# Changing a minibinder against a transposase IS200-like protein

The target was a transposase IS200-like domain-containing protein from Bacteria candidate phyla.

Target sequence: MPSKYVVRNFAENSYYHIFNRGVEKRDIFLGEEDYLTFIYYLSAYLLPLEKVLEKYPDLPMRLTGKSLAEEVEILAYCLMPNHFHLLLKQRTKDGISKLLKQLTNAYTLYFNQKNNRVGALMQGPFRAAEIEEDNLFIHLVRYIHLNPSFAEATEGRPATDLANYKWSSYPDYLGQSAELPSSKSKILSYFPSVGAFKGFHEDQADYAKDLDKIKHLSID

Starting binder: MTVEEKIEVVKKQIEEVKQAIKERDDEIDSGLISEEQSAQNDLEIFFLFLELIYLKYVLEQLQAQ

Modelled complex:
Amino acid sequence: MPSKYVVRNFAENSYYHIFNRGVEKRDIFLGEEDYLTFIYYLSAYLLPLEKVLEKYPDLPMRLTGKSLAEEVEILAYCLMPNHFHLLLKQRTKDGISKLLKQLTNAYTLYFNQKNNRVGALMQGPFRAAEIEEDNLFIHLVRYIHLNPSFAEATEGRPATDLANYKWSSYPDYLGQSAELPSSKSKILSYFPSVGAFKGFHEDQADYAKDLDKIKHLSID
Amino acid sequence: MTVEEKIEVVKKQIEEVKQAIKERDDEIDSGLISEEQSAQNDLEIFFLFLELIYLKYVLEQLQAQ
């Protein structure tokens, strides 16, 4: 069954793992500028205008007015060269669909214009899986944040230091400066300290052991 | 080129892009250009702003060295 079957009826006040990938597994981020552009769109759509203007003080007013901050909240993310993962909460039934439509349309236009392309950039509609059990959040967040560590083994990409991978929410969770601030309190509430949170991500044996818990949520 | 020289080049580029945005924005607000030219200016402002985001990021990286 296609992943669309899993999430055809989005629920309000519910949490979703969101995924998409480039057509034929192509890279959708070719350089730092592309990641920063995607993050700008996420910021413009997910932050209240006041926060957007703090982050982007030179934002022309004609480019404003697209915020879904009252409908959708981002808890974690990881942007990889040819795909992305988001952990989102929506307060409304259609918030995630509106966000992903706006984001995909805007980013595809940017990417195609910059690279003299036409047509779809993503291989299809985004995939989504609902997280219904509280005990699964920490395992999914770790899975999302660890994605760069597996890139060399699965995608032939260079290994990377997770704490310095600026295209994920992991540095933000560690208290470092972040390209996009995420809503961290729910996830951090499971840990007595940021150090414990970091130790949880570094425990490779525990990750391997607990991966089965989130198999139905890992939709790449 | 030294890090300080790179910083000055990027700062100059930032000011040039800001000015380019302002000029296009002022043209739209003037009401003296066609709808077609106004739409082209909107598109250029959009891409200039994305360039500005990147240049400011580069500046931050250089200054953190």
């Amino acid at each position: 069954m296609p992943s669309k079957y899993v999430v055809r009826n989005f629920a309000e006040n519910s949490y979703y793992h969101i995924f998409n990938r480039g057509v034929e597994k192509r890279d959708i981020f070719l350089g730092e500028e592309d990641y920063l552009t995607f993050i700008y769109y996420l910021s413009a759509y997910l932050l209240p205008l006041e926060k957007v203007l703090e982050k982007y003080p030179d934002l022309p007013m004609r480019l404003t007015g697209k915020s879904l901050a009252e409908e959708v909240e981002i808890l974690a993310y990881c942007l990889m060269p040819n795909h992305f993962h988001l952990l989102l909460k929506q307060r409304t039934k259609d918030g995630i669909s509106k966000l992903l439509k706006q984001l995909t349309n805007a980013y595809t236009l940017y990417f195609n214009q910059k690279n003299n392309r036409v047509g779809a950039l993503m291989q299809g509609p985004f995939r989504a899986a609902e997280i219904e059990e509280d005990n699964l959040f920490i395992h999914l967040v770790r899975y999302i944040h660890l994605n760069p560590s597996f890139a060399e083994a699965t995608e032939g990409r260079p290994a990377t230091d997770l704490a310095n991978y600026k295209w994920s929410s992991y540095p933000d969770y560690l208290g470092q400066s972040a390209e996009l601030p995420s809503s961290k309190s729910k996830i951090l509430s499971y840990f007595p300290s940021v150090g414990a949170f970091k130790g949880f991500h570094e425990d490779q044996a525990d990750y391997a052991k607990d991966l089965d818990k989130i198999k139905h949520l890992s939709i790449d | 080129m030294t890090v300080e020289e790179k910083i000055e080049v990027v700062k100059k580029q930032i000011e040039e892009v800001k000015q380019a945005i302002k000029e296009r924005d002022d043209e739209i607000d003037s009401g003296l250009i066609s709808e077609e030219q106004s739409a082209q200016n909107d598109l250029e402002i959009f891409f200039l702003f994305l360039e500005l985001i990147y240049l400011k990021y580069v500046l931050e990286q250089l200054q953190a060295q």

All structures were computed rather than measured, as was each verdict on whether a change strengthened, weakened or preserved binding.

## Step 1: D25E and I33V

In the binder's first helix, Asp25 formed a salt bridge with the target's Arg62, while Ile33, in a loop, made no steady contact. Changing both increased predicted affinity, and this design became the reference.

Glu25 kept the bridge and also packed against Arg62, as did the binder's Ile45. Val33 made no steady contact either. Glutamate's extra reach may have helped, but the pair left the credit uncertain.

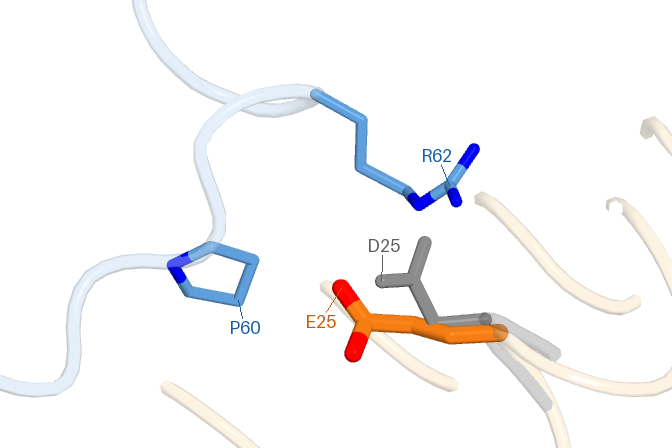
D25E near the target's Pro60 and Arg62, with the old side chain gray, the new one orange and target residues blue. These views use one predicted model apiece and draw its polar contacts as dashes; the text follows the consensus of the predictions, so the two can differ.

## Step 2: Q63E

Gln63, in the binder's second helix, had no lasting contact with the target. Computed binding held level with glutamate there, and the reference stood. The added charge found no partner.

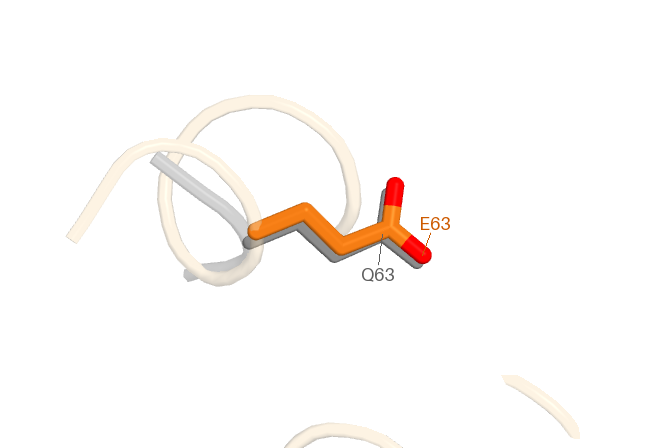
Q63E, with no target residue close enough to draw.

## Step 3: E25Q

The binder's Glu25, which packed and paired with the target's Arg62, became glutamine. The modelled interaction got weaker, so glutamate stayed.

Gln25 only grazed the target's Pro60 and Arg62. As the two side chains are nearly the same size, the negative charge was probably what mattered.

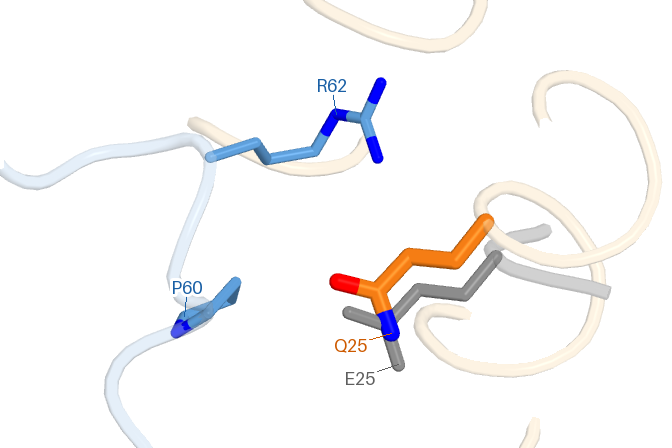
E25Q beside the target's Pro60 and Arg62.

## Step 4: S38A

Ser38, in the binder's second helix, made no steady target contact. Alanine left predicted affinity about the same and was not kept. It generally suits helices better, but it too engaged nothing on the target.

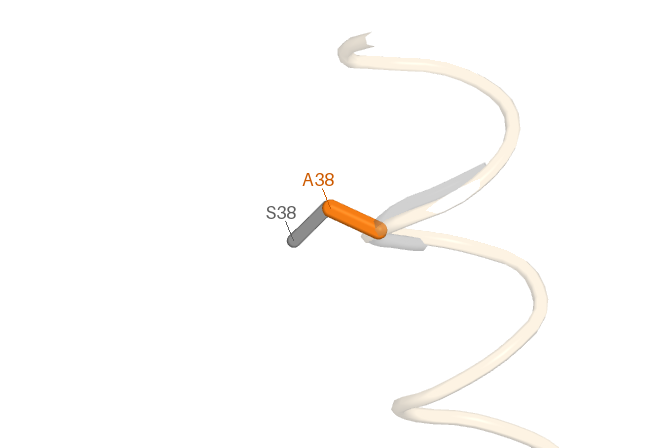
S38A, with no target residue in drawing range.

## Step 5: F47L and Y57F

In the binder's second helix, Phe47 rested on the target's Tyr110 and Gln113. Tyr57 hydrogen-bonded to the target's Glu32 and Lys166 and packed against Glu32 and Leu36. The pair of changes brought a predicted loss and was dropped.

Leu47 retained both partners, whereas Phe57 had no steady contact left. The missing hydroxyl was the likelier cause, since its hydrogen bonds may have held the ring in place.

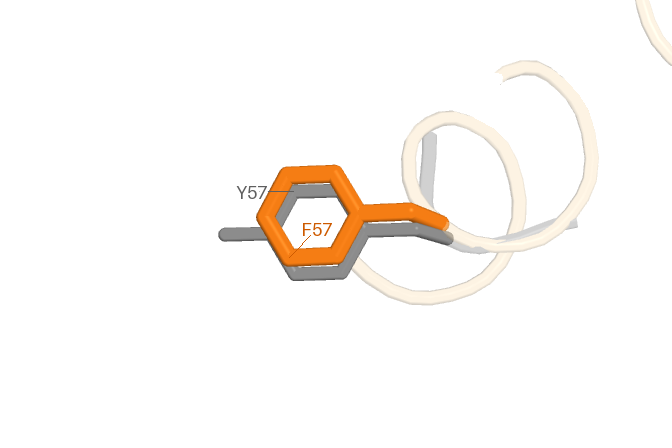
Y57F, with the old binder laid onto the new pose and no target residue near enough to draw.

## Step 6: I21M and E51R

Ile21, in the binder's first helix, brushed the target's Pro60, and Glu51, in the second, brushed the target's Glu33. With both replaced, computed binding went up, giving a new reference.

Arg51 packed against Glu33 and formed a salt bridge with it, while Met21 touched the target's Asp58 and Pro60 only lightly. Other contacts shifted, and the binder's Lys18 lost its bridge to Asp58. Turning a like-charged pair into an attractive one plausibly explained the gain.

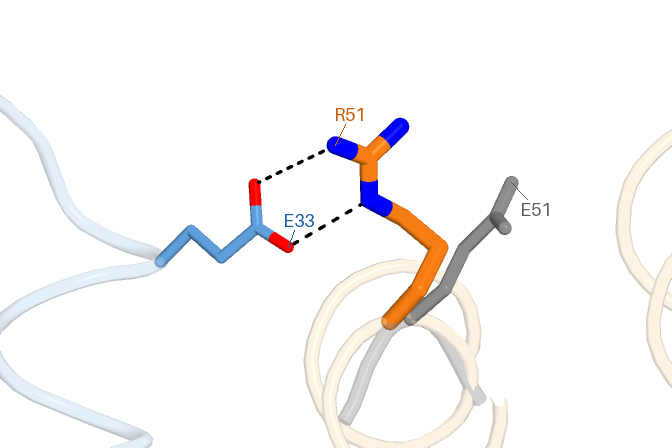
E51R opposite the target's Glu33.

## Step 7: L50P

Leu50, midway along the binder's second helix, lay against the target's Thr37, Tyr40 and Tyr110. Proline made the modelled interaction stronger and was carried forward.

Pro50 kept Thr37 and Tyr110 but gave up Tyr40. The binder's Lys18 regained its bridge to the target's Asp58, and its Ile28 and Ile45 settled on the target's Arg62, although two other packing contacts lapsed. Proline usually strains a helix, so a subtle reseating was possible, but the contacts offered no clear explanation.

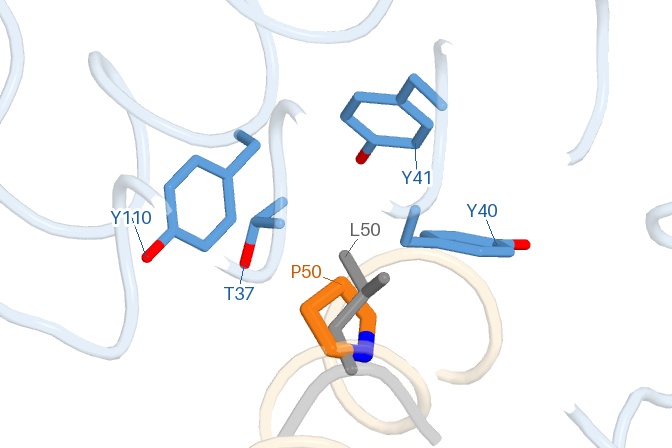
L50P among the target's Thr37, Tyr40, Tyr41 and Tyr110.

## Step 8: F49K and I53Y

The binder's Phe49 nestled among the target's Tyr40, Tyr56, Asp58, Leu59, Pro60 and Leu63. One helical turn along, Ile53 shared Tyr40 and Tyr56. Predicted affinity decreased sharply when both were changed, and the reference was retained.

Both new residues hydrogen-bonded to the backbone of Asp58. Tyr53 held the old partners and added the target's Pro57, but Lys49 packed only on Pro60. The pose shifted, and the binder's first helix lost several contacts. Polar bonds apparently could not replace an aromatic ring in this largely hydrophobic site, though the bulkier Tyr53 may also have contributed.

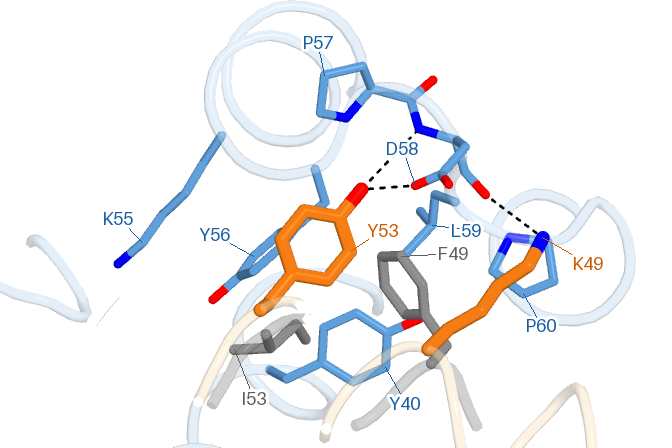
F49K and I53Y against the target's Tyr40 and the stretch from Lys55 to Pro60.

## Step 9: F46H and L52G

In the binder's second helix, Phe46 contacted the target's Tyr41, Leu63, Ala106, Leu109 and Tyr110, and Leu52 leaned on the target's Asp58. Computed binding went down with these changes, and neither was kept.

His46 reached only Leu63, Gly52 had no steady contact, and the binder's Lys18 and Asp42 lost their salt bridges. Histidine was probably too polar for this hydrophobic patch, and glycine may have loosened the helix too.

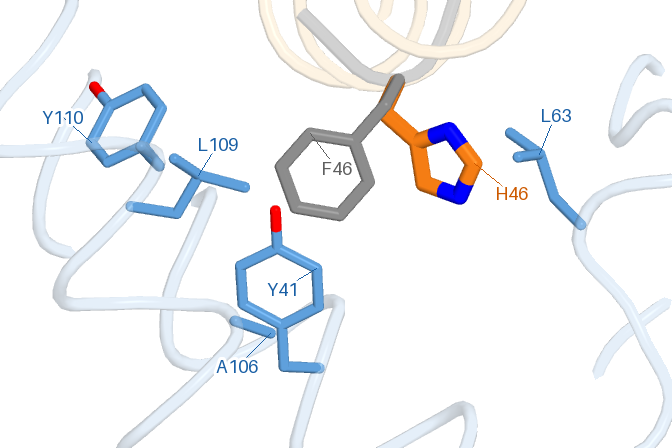
F46H facing the target's Tyr41, Leu63, Ala106, Leu109 and Tyr110.

## Step 10: D42W and F47T

Asp42, in the binder's second helix, was salt-bridged to the target's Arg62, and Phe47 now covered the target's Leu109, Tyr110 and Gln113. Replacing both gave no clear predicted gain or loss, so the reference stood.

Trp42 traded the bridge for packing on Arg62 and the target's Leu63. Thr47 retained only Gln113, which the binder's Leu43 also reached. New packing may have offset the losses, or neither original residue was essential.

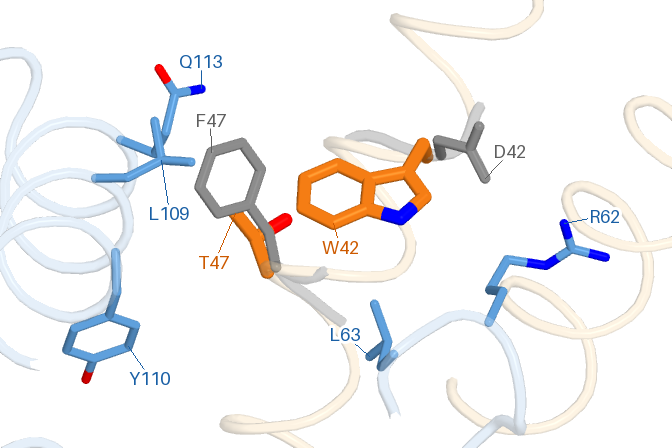
D42W and F47T with the target's Arg62, Leu63, Leu109, Tyr110 and Gln113.

## Step 11: I28M

Ile28, in the binder's first helix, lay against the target's Arg62. Methionine preserved computed binding and was not adopted. It made the same contact, suggesting that either nonpolar side chain could cover the arginine's stem.

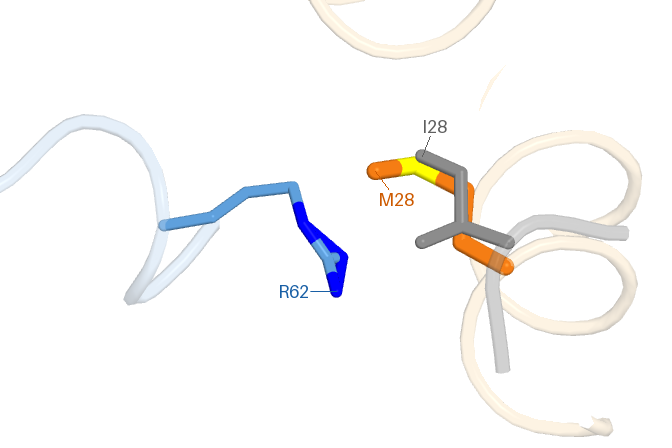
I28M next to the target's Arg62.

## Step 12: M21I and E25D

The binder's Met21 now packed on the target's Pro60, while Glu25 packed and paired with the target's Arg62. Restoring both starting residues scarcely moved predicted affinity, and the reference was unchanged.

Ile21 merely skimmed Pro60, but the binder's Ile45 switched to it from Arg62. Asp25 kept the salt bridge. Charge thus seemed to count for more than length at position 25, at least in this background.

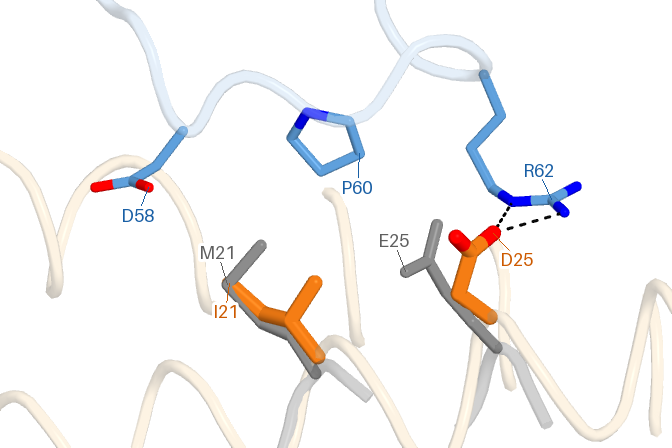
M21I and E25D near the target's Asp58, Pro60 and Arg62.

## Step 13: R51K

The binder's Arg51 formed a salt bridge with the target's Glu33. With lysine, the modelled interaction was about as strong, and arginine stayed.

Lys51 made only glancing contact with Glu33. A nearby positive charge may have sufficed without a steady bridge.

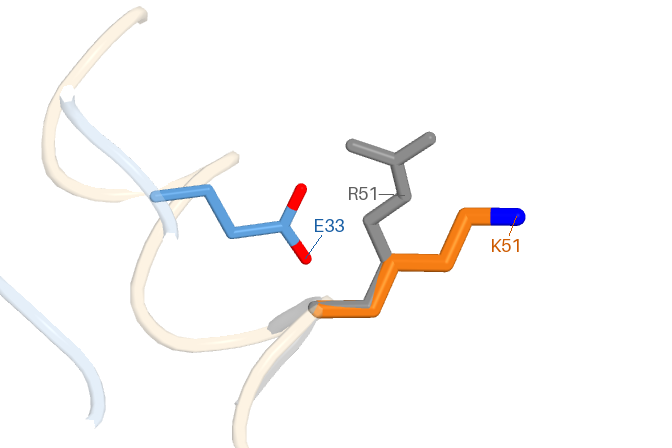
R51K beside the target's Glu33.

## Step 14: R51Y

The same arginine, paired with the target's Glu33, was changed to tyrosine. A predicted loss followed, leaving the reference in place.

Tyr51 hardly met Glu33, and the binder's Tyr54 came off the target's Glu32. Since lysine had been tolerated with equally faint contact, the missing charge was the likely cause.

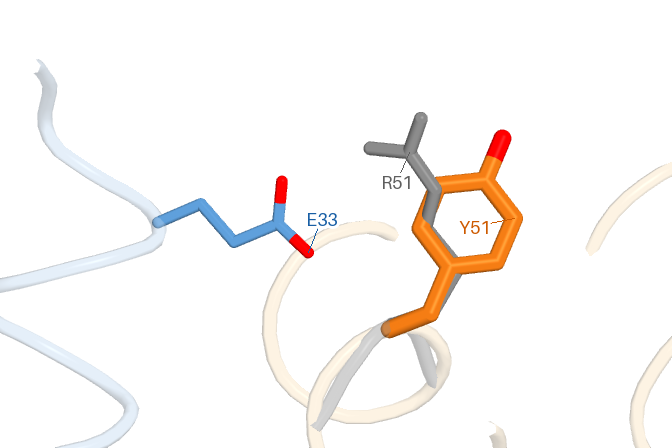
R51Y beside the target's Glu33.

## Step 15: F47H and R51N

The binder's Phe47 lay across the target's Leu109, Tyr110 and Gln113, and Arg51 bridged to the target's Glu33. Computed binding went down steeply when both were changed, and the pair was discarded.

His47 lost Tyr110, and Asn51 had no steady contact. Removing the positive charge probably hurt again. Histidine may have added to the drop, though threonine at position 47 had been tolerated alongside Trp42.

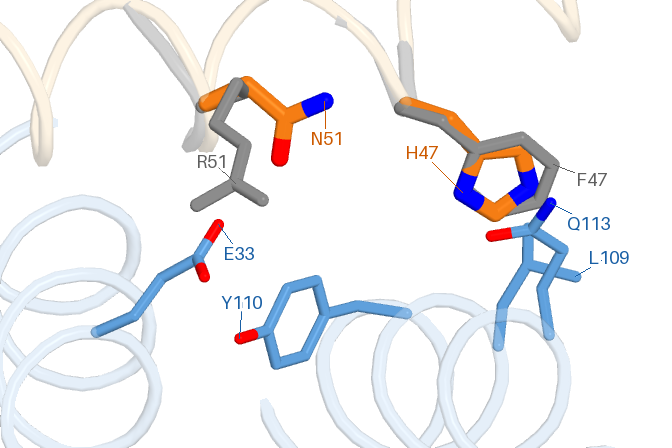
F47H and R51N with the target's Glu33, Leu109, Tyr110 and Gln113.

## What the predictions favor

The best design came from step 7 and carried I21M, D25E, I33V, L50P and E51R. Its predicted binding was far stronger than the starting design's, and its interface was modelled with confidence.

Final binder: MTVEEKIEVVKKQIEEVKQAMKEREDEIDSGLVSEEQSAQNDLEIFFLFPRLIYLKYVLEQLQAQ

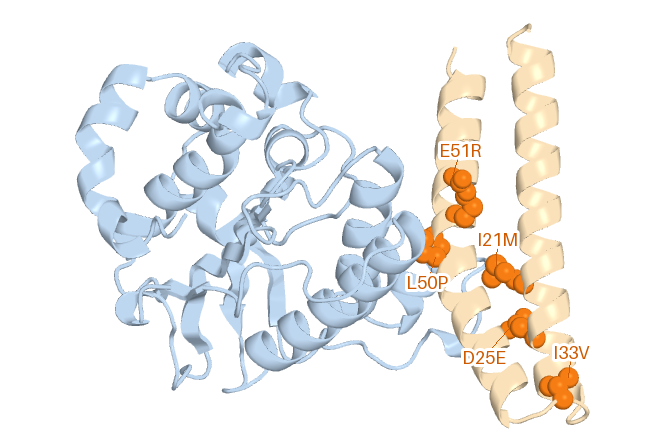
The final complex, with the target pale blue, the binder pale orange and the changed side chains as orange spheres.

The predictions favored a hydrophobic core on the binder's second helix, with Phe46 against the target's Tyr41, Leu63 and Tyr110, and Phe49 and Ile53 against its Tyr40 and Tyr56. Proline was preferred to leucine at binder position 50, for unclear reasons.

Around that core, they favored an acid at binder position 25 for the target's Arg62, arginine or lysine at 51 for its Glu33, and tyrosine at 57 for its Glu32 and Lys166. The binder's Lys18 and Lys56 also paired with the target's Asp58, though neither was varied. Binder positions 21, 28, 38 and 63 showed some latitude.

The changes to avoid were neutral residues at binder positions 25 and 51 and, on the less certain evidence of paired changes, polar replacements for Phe46 or Phe49 and removal of the Tyr57 hydroxyl.